The target is an archaeal thioredoxin.

Target sequence: MEDIVTVEDWDSAMGLDSVLILVSRTTCVRCGTVEDELADSGDAVEGTEVRRLMLDDPTGFPLRVELRWLVHEVDVLPYWALYAGSERVGSVRGGLDAARRMLAESNG

Starting minibinder sequence: MSEYFRLLERLFQERLREFLRIYALAAQIGDEELEFQILKIDNDFIEEVQRILDTAERNGDSIAVVRAEIEAAYRRMFAEMRRAIRELRRRQ

Modelled complex:
Amino acid sequence: MEDIVTVEDWDSAMGLDSVLILVSRTTCVRCGTVEDELADSGDAVEGTEVRRLMLDDPTGFPLRVELRWLVHEVDVLPYWALYAGSERVGSVRGGLDAARRMLAESNG
Amino acid sequence: MSEYFRLLERLFQERLREFLRIYALAAQIGDEELEFQILKIDNDFIEEVQRILDTAERNGDSIAVVRAEIEAAYRRMFAEMRRAIRELRRRQ
Repeated sequence: MEDIVTVEDWDSAMGLDSVLILVSRTTCVRCGTVEDELADSGDAVEGTEVRRLMLDDPTGFPLRVELRWLVHEVDVLPYWALYAGSERVGSVRGGLDAARRMLAESNG
Repeated sequence: MSEYFRLLERLFQERLREFLRIYALAAQIGDEELEFQILKIDNDFIEEVQRILDTAERNGDSIAVVRAEIEAAYRRMFAEMRRAIRELRRRQ
């Protein structure tokens, strides 16, 4: 699963038609469970690519300054944001099942 | 890309080693409450930097003023993080 660290990584991810951003940190046990499940499923949720953003990776600081929703909206991990191109179209807190439900609702 | 953002990136690169040292030390300790404190201090710092940049764009602040404000915010953030680690170690 690819990490998003830099603004350049973010710009590349925004070039995808659809992408799930998984917001995580190293010591989040539930995040680790989700990440293991994704590895078993080819690092995708129902065919949608996943990119991971680690809150406790200090090298991502400039991107974390730019993405204002990280500070203001991310209160519980794991946290998912669904992007269609450069537009954030949904968000949800929870495990892999929560992400699946969000995708189904966005496609329906 | 604004001059303010390029300044932010330079100041970050100069301080990356200290960031890495603090996060590595917190990870070695592995205390859940300490890790939450470090993350909260980090988030508060990000909010402060966002306010500094927003104000600077509104007012047309010079690069020198913005640099000084971000440098001071860095010093406060690192001091708080190091204090949190020291106080945890004193209790154990």

All structures and outcomes here are computed predictions, and none has been tested by experiment.

The verdict on the first candidate, L16N, is essentially unchanged predicted binding. Leu16, in the binder's first helix, rests against the target's Thr59. Asparagine meets the neighbouring Pro58 instead, while the binder's Tyr23 loses its contact with that proline. The tolerance for a polar residue suggests that little depends on leucine here. The starting sequence remains the working design.

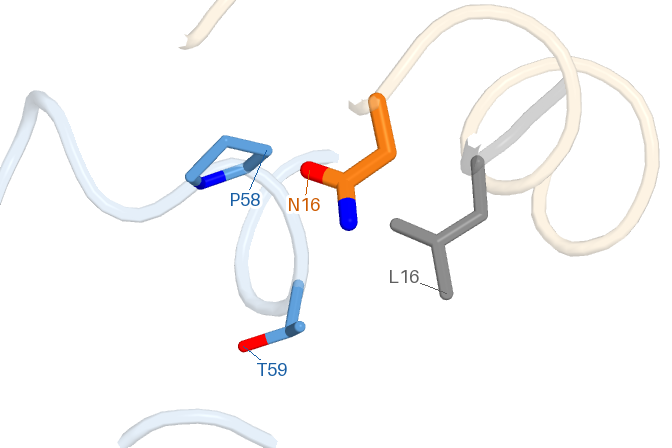
L16N beside the target's Pro58 and Thr59, with the old side chain in gray, the new one in orange and target residues in blue. In every panel, a dashed line is a polar contact in that particular model; the text counts only contacts that most of the models share.

In the presence of E47S, modelled binding appears diminished. Glu47, in the binder's second helix, lies against the target's Val71, which serine hardly reaches. The binder shifts, and its Phe12 loses the target's Thr59 and Pro62. Glutamate probably serves here through its length, since the carbon portion of a charged side chain can cover a nonpolar neighbour. Glu47 stays.

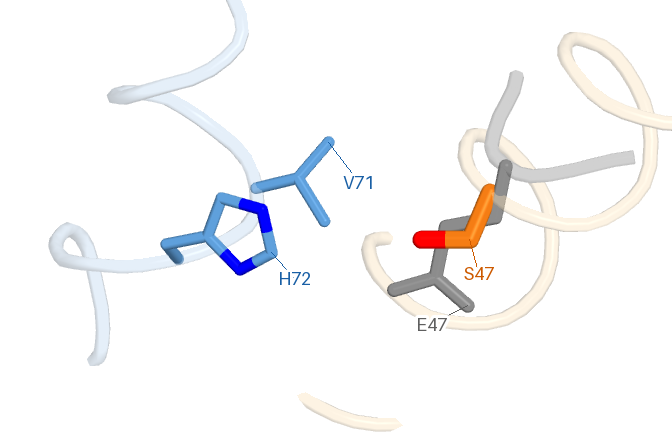
E47S with the target's Val71 and His72.

I46Q seems to diminish predicted affinity sharply. Ile46, in the second helix, sits among the target's Phe61, Arg64, Val65 and Val71. With glutamine the binder cannot be placed reliably, so its new contacts are unknown. A polar amide is likely a poor fit for this largely hydrophobic site, where it would give up water and find few hydrogen-bond partners. The mutation is dropped.

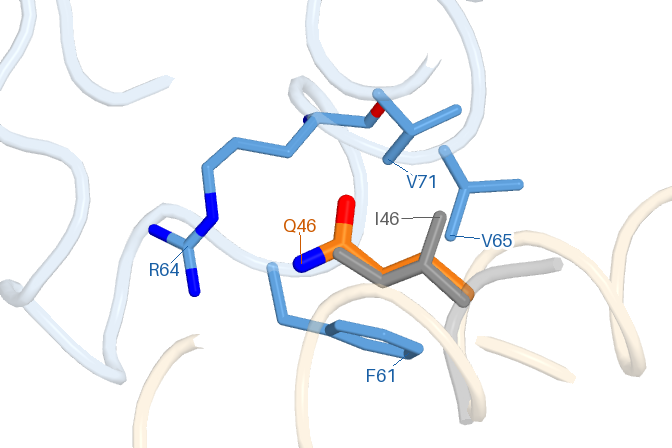
I46Q with the target's Phe61, Arg64, Val65 and Val71.

With F5L, the binder's hold on the target is expected to loosen. Phe5, early in the first helix, spans the target's Val7, Pro62 and Glu66, whereas leucine only grazes Glu66. Both residues are hydrophobic, so the loss probably reflects the reach and broad face of the ring. Phe5 is retained.

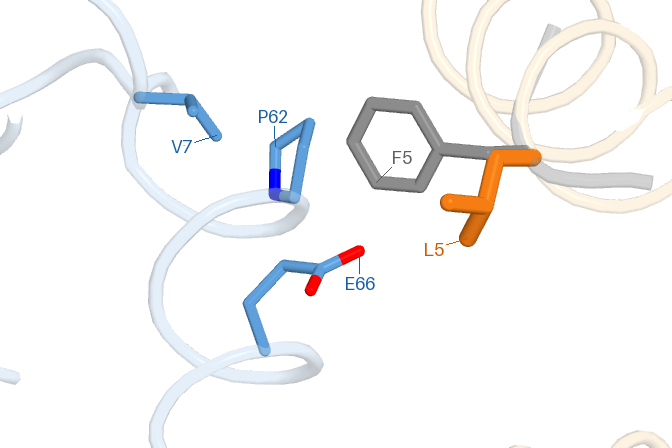
F5L with the target's Val7, Pro62 and Glu66.

The verdict on F45I is greatly reduced predicted binding. Phe45, in the second helix, packs against the target's Phe61, and the isoleucine candidate has no dependable bound arrangement. A shorter, branched side chain may be unable to replace the contact between aromatic rings, or may disturb the packing of the binder's own helices. The working design keeps Phe45.

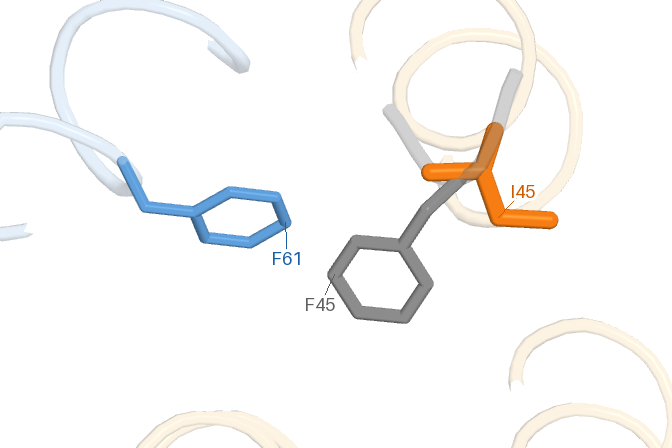
F45I beside the target's Phe61.

In the presence of D42A, computed binding appears weaker. Asp42, in the second helix, forms a salt bridge with the target's Arg64. Alanine has no charge to offer, and the position of the binder becomes uncertain. The acid plausibly helps orient the helix on the target, and this candidate is set aside.

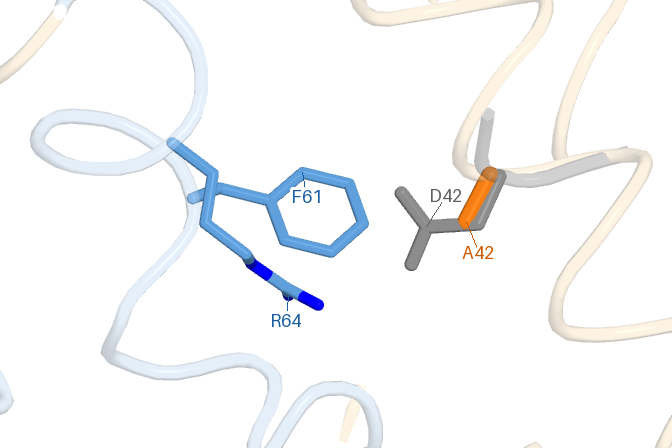
D42A with the target's Phe61 and Arg64.

D42E seems to enhance predicted affinity greatly. Glutamate keeps the charge on a side chain one carbon longer, and pairs with the target's Arg25 in place of Arg64. The binder shifts: its Glu35 also bridges to Arg25, and its Leu39 and Asn43 meet the target's Asp75 and Val71, while its Leu8 leaves Phe61 and Val65. Extra reach for the acid is a plausible cause, although much of the interface changes with it. This candidate becomes the working design.

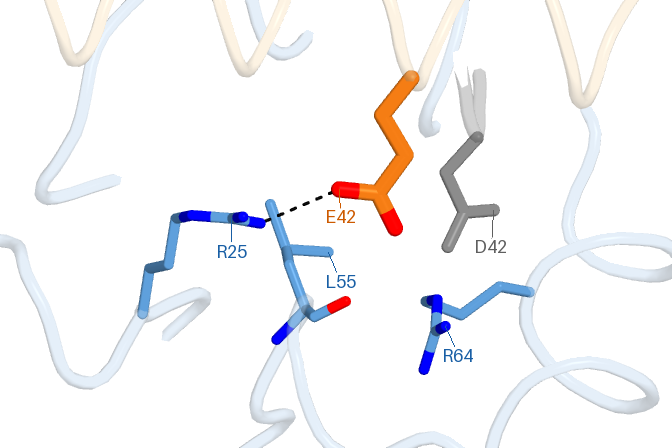
D42E with the target's Arg25, Leu55 and Arg64.

With Y74F added, the binder's hold is predicted to loosen considerably. Tyr74, in the third helix, lies against the target's Pro58 and Phe61, but phenylalanine only brushes Phe61. The binder moves, losing the bridge from its Glu42 to the target's Arg25 and a hydrogen bond from its Asn43 to the backbone of the target's Val74. Only a hydroxyl has been removed, and the contacts do not show why it matters so much. Tyr74 stays.

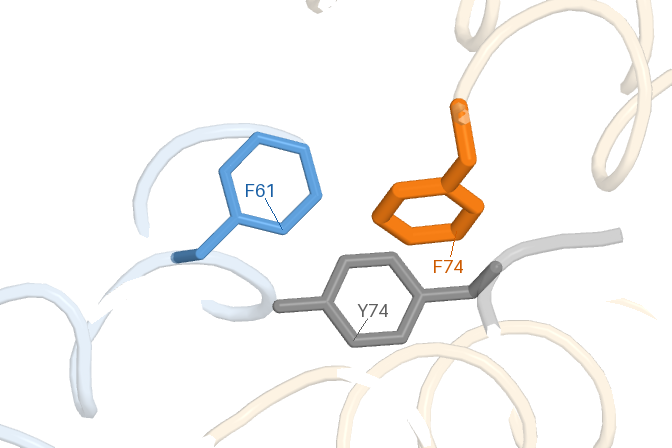
Y74F beside the target's Phe61, with the old binder superimposed on the new pose.

The verdict on L53H is much weaker modelled binding. Leu53, in the second helix, only skims the target's Val65 and Glu66, and histidine makes similarly faint contact with Arg68. Yet the binder shifts, and its Glu35 and Glu42 both part from the target's Arg25. Direct contact explains little here; leucine may instead support the helical bundle in a way that a polar ring cannot. The mutation is discarded.

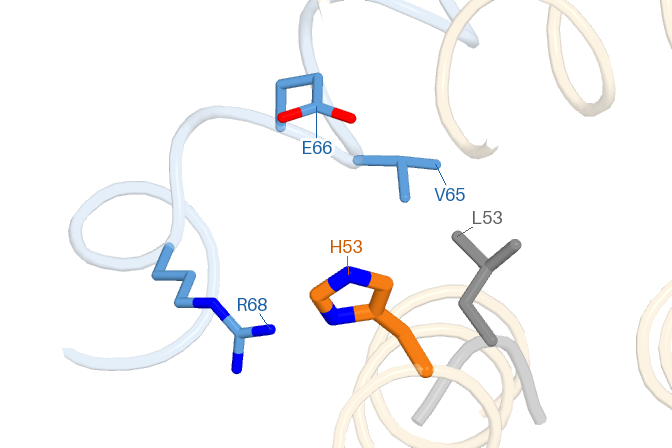
L53H with the target's Val65, Glu66 and Arg68.

In the presence of D54S, predicted binding appears diminished. Asp54, late in the second helix, forms a salt bridge with the target's Arg68, whereas the small, neutral serine makes no lasting contact with the target. The lost charge pair is the likely reason, and Asp54 is kept.

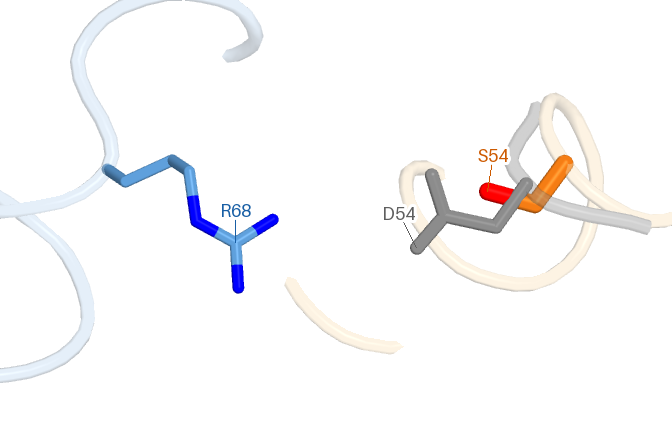
D54S beside the target's Arg68.

Q50M seems to cut computed affinity severely. Gln50, in the second helix, touches the target's Val65 and Arg68 and hydrogen bonds to the Val65 backbone. Methionine keeps the packing and extends it to Val71, but cannot supply that bond, and the binder's Ile46 and Val49 both lose Val65. Added hydrophobic contact apparently does not make up for a well-placed amide and the packing around it. Gln50 remains.

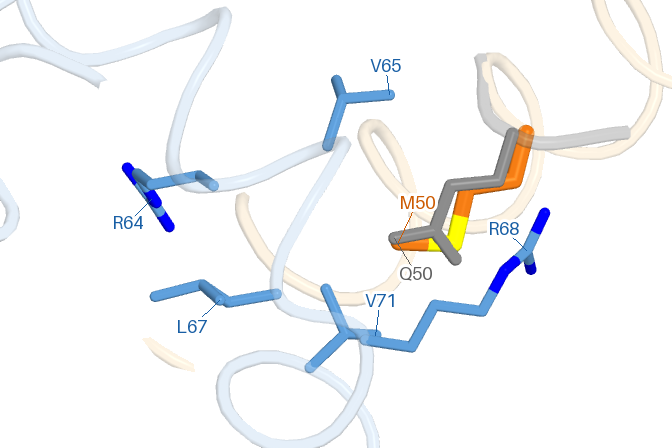
Q50M with the target's Arg64, Val65, Leu67, Arg68 and Val71.

With E35Y, the binder's grip is expected to slacken. Glu35, near the start of the second helix, forms a salt bridge with the target's Arg25 and a hydrogen bond with Thr27. Tyrosine trades these for packing against Arg25, Cys28 and Leu77. In this binding arrangement, the target's loop seems better served by an acid than by a large ring. The working design is unchanged.

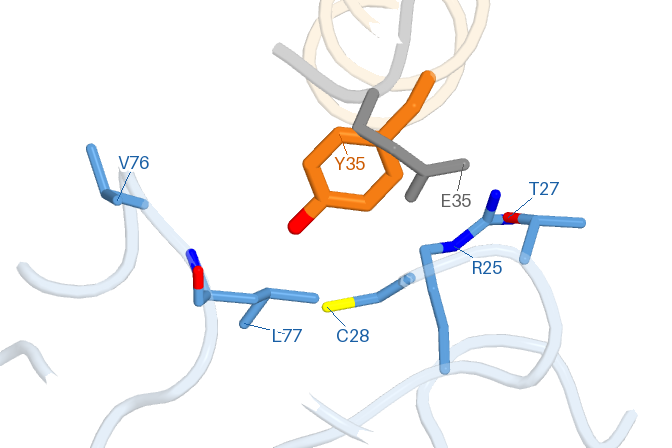
E35Y with the target's Arg25, Thr27, Cys28, Val76 and Leu77.

The verdict on E42L is a steep fall in predicted binding. Leucine removes the salt bridge between the binder's Glu42 and the target's Arg25, and no trustworthy complex emerges. Alanine and leucine each do worse than the acid they replace, which suggests that this position needs negative charge, with glutamate's length an added advantage. Glu42 is retained.

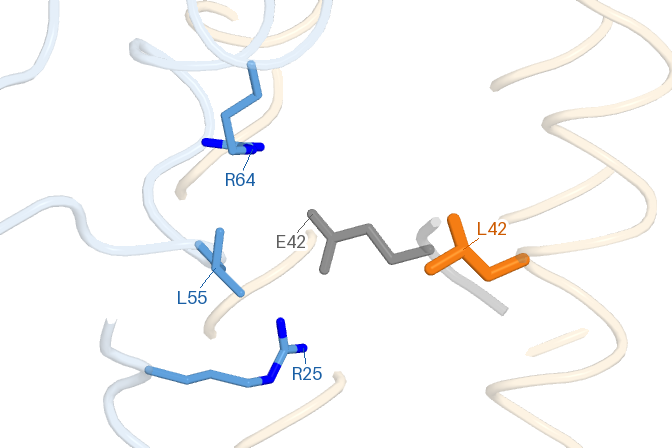
E42L with the target's Arg25, Leu55 and Arg64, the variant superimposed on the earlier design's pose.

In the presence of M1R, modelled binding appears enhanced. Met1, at the binder's amino terminus, has no stable contact with the target. Arginine lies against the target's Val7 and forms salt bridges with Asp11 and Glu66. The binder shifts, restoring its Phe5 to the target's Val7, Pro62 and Glu66, while its Glu35 and Glu42 give up Arg25. A long, positive side chain on this acidic patch apparently outweighs those losses. The working design now carries D42E/M1R.

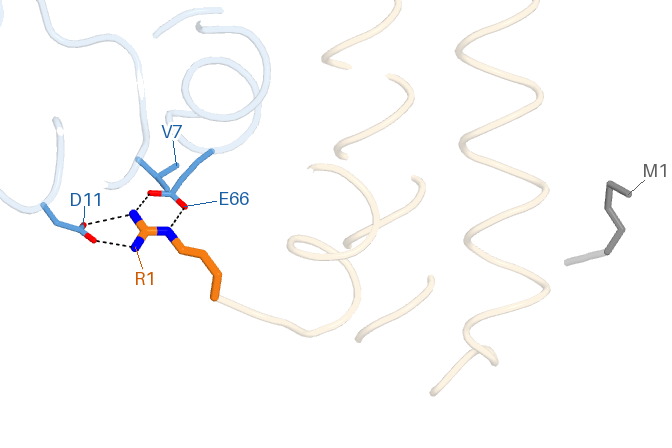
M1R with the target's Val7, Asp11 and Glu66, the old binder superimposed on the new pose.

R6G seems to lower predicted affinity. Arg6, in the first helix, makes only glancing contact with the target's Val7 and Glu8, and glycine makes none that persists. So small a change in contact hardly accounts for the result. Glycine may destabilize the helix next to the binder's Phe5, and a positive charge near the target's acids may also be missed. Arg6 stays.

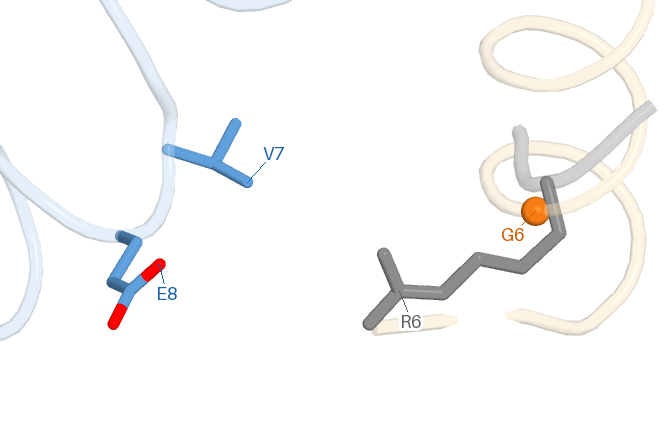
R6G with the target's Val7 and Glu8.

With I46V, the binder's hold is predicted to weaken drastically. Valine, one carbon smaller than isoleucine, keeps the target's Val65 and Val71 but no longer reaches Phe61 or Arg64. The binder's Tyr74 also loses the target's Phe61, although its Met77 gains that contact. Taken with I46Q, this suggests that the site needs a side chain both nonpolar and large enough to fill it. Ile46 is kept.

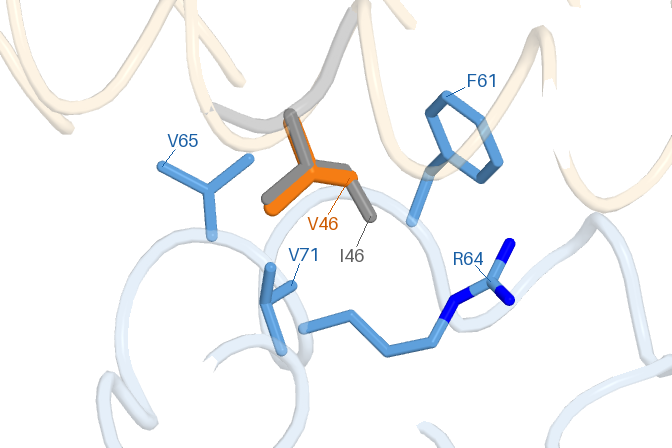
I46V with the target's Phe61, Arg64, Val65 and Val71.

The verdict on V49I is improved predicted binding. In the working design, Val49 of the second helix falls almost short of the target's Val65, whereas isoleucine packs against it. The extra carbon probably closes a small gap while preserving the side chain's branched, hydrophobic character. The working design becomes D42E/M1R/V49I.

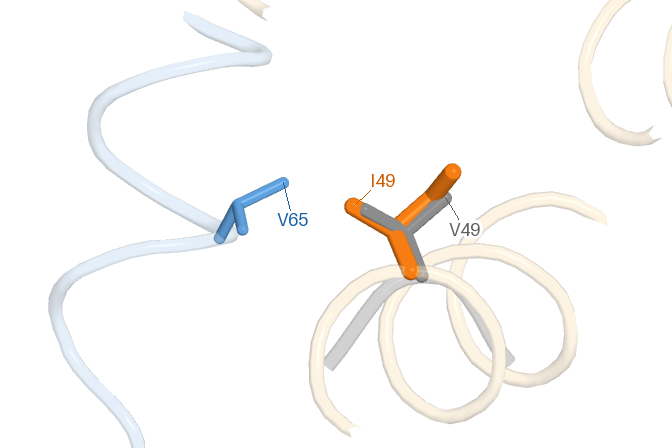
V49I beside the target's Val65.

In the presence of Y23W, computed binding appears largely unaffected. Tyr23, in the first helix, lies against the target's Asp56 and Pro58, and tryptophan does the same. Either ring seems adequate for this loop, and the larger one finds no new partner. Tyr23 is left in place.

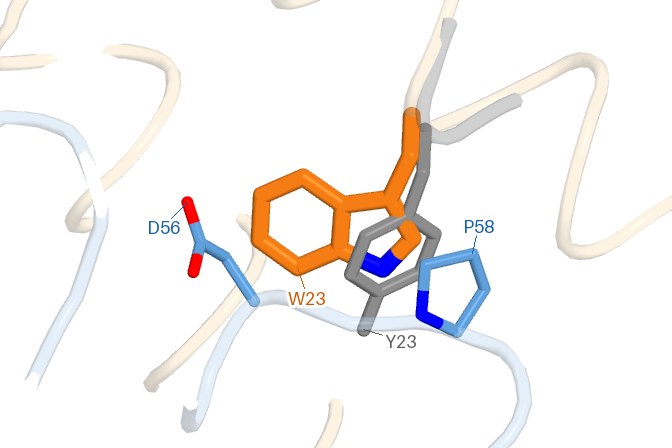
Y23W with the target's Asp56 and Pro58.

The best design overall carries M1R/D42E/V49I. It is predicted to bind far better than the starting design, through a confidently modelled interface.

Final sequence: RSEYFRLLERLFQERLREFLRIYALAAQIGDEELEFQILKIENDFIEEIQRILDTAERNGDSIAVVRAEIEAAYRRMFAEMRRAIRELRRRQ

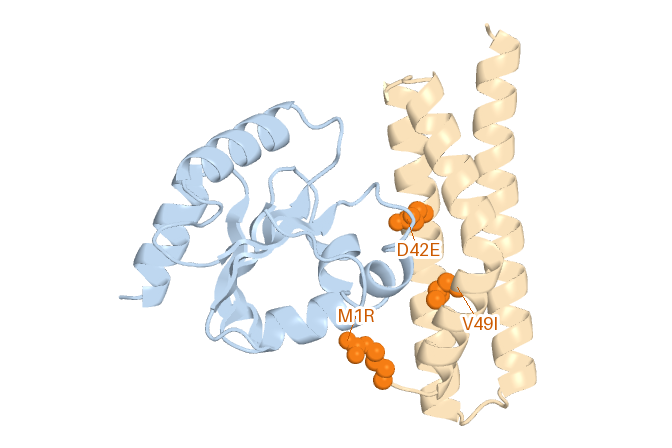
The whole final complex, with the target in pale blue, the binder in pale orange and the side chains that differ from the start as orange spheres.

The predictions favor a binder that closely covers the target's nonpolar patch of Phe61, Pro62, Val65 and Val71. On the binder, that means isoleucine at 46 and 49, phenylalanine at 5 and 45, tyrosine at 74 and a long side chain such as glutamate at 47. The binder's Phe12 and Phe19 also lie on this patch, though neither was varied. Positions 16 and 23, facing the target's loop from Asp56 to Thr59, tolerate the substitutions tried.

Around the patch, the predictions favor matched polar groups: binder Arg1 for the target's Asp11 and Glu66, binder Asp54 for Arg68, and binder Gln50 for the Val65 backbone. Position 42 does best with glutamate, which pairs with the target's Arg64 in the final complex, so the earlier bridges to Arg25 appear dispensable. The preference for glutamate at 35 was seen only while those bridges were present.

The changes to avoid, by these predictions, are shrinking the side chains on the patch, putting a polar group at 46, and trading a salt bridge or backbone hydrogen bond for hydrophobic bulk. Light contact with the target does not make a binder position free to change, as the predicted losses with histidine at 53 and glycine at 6 show.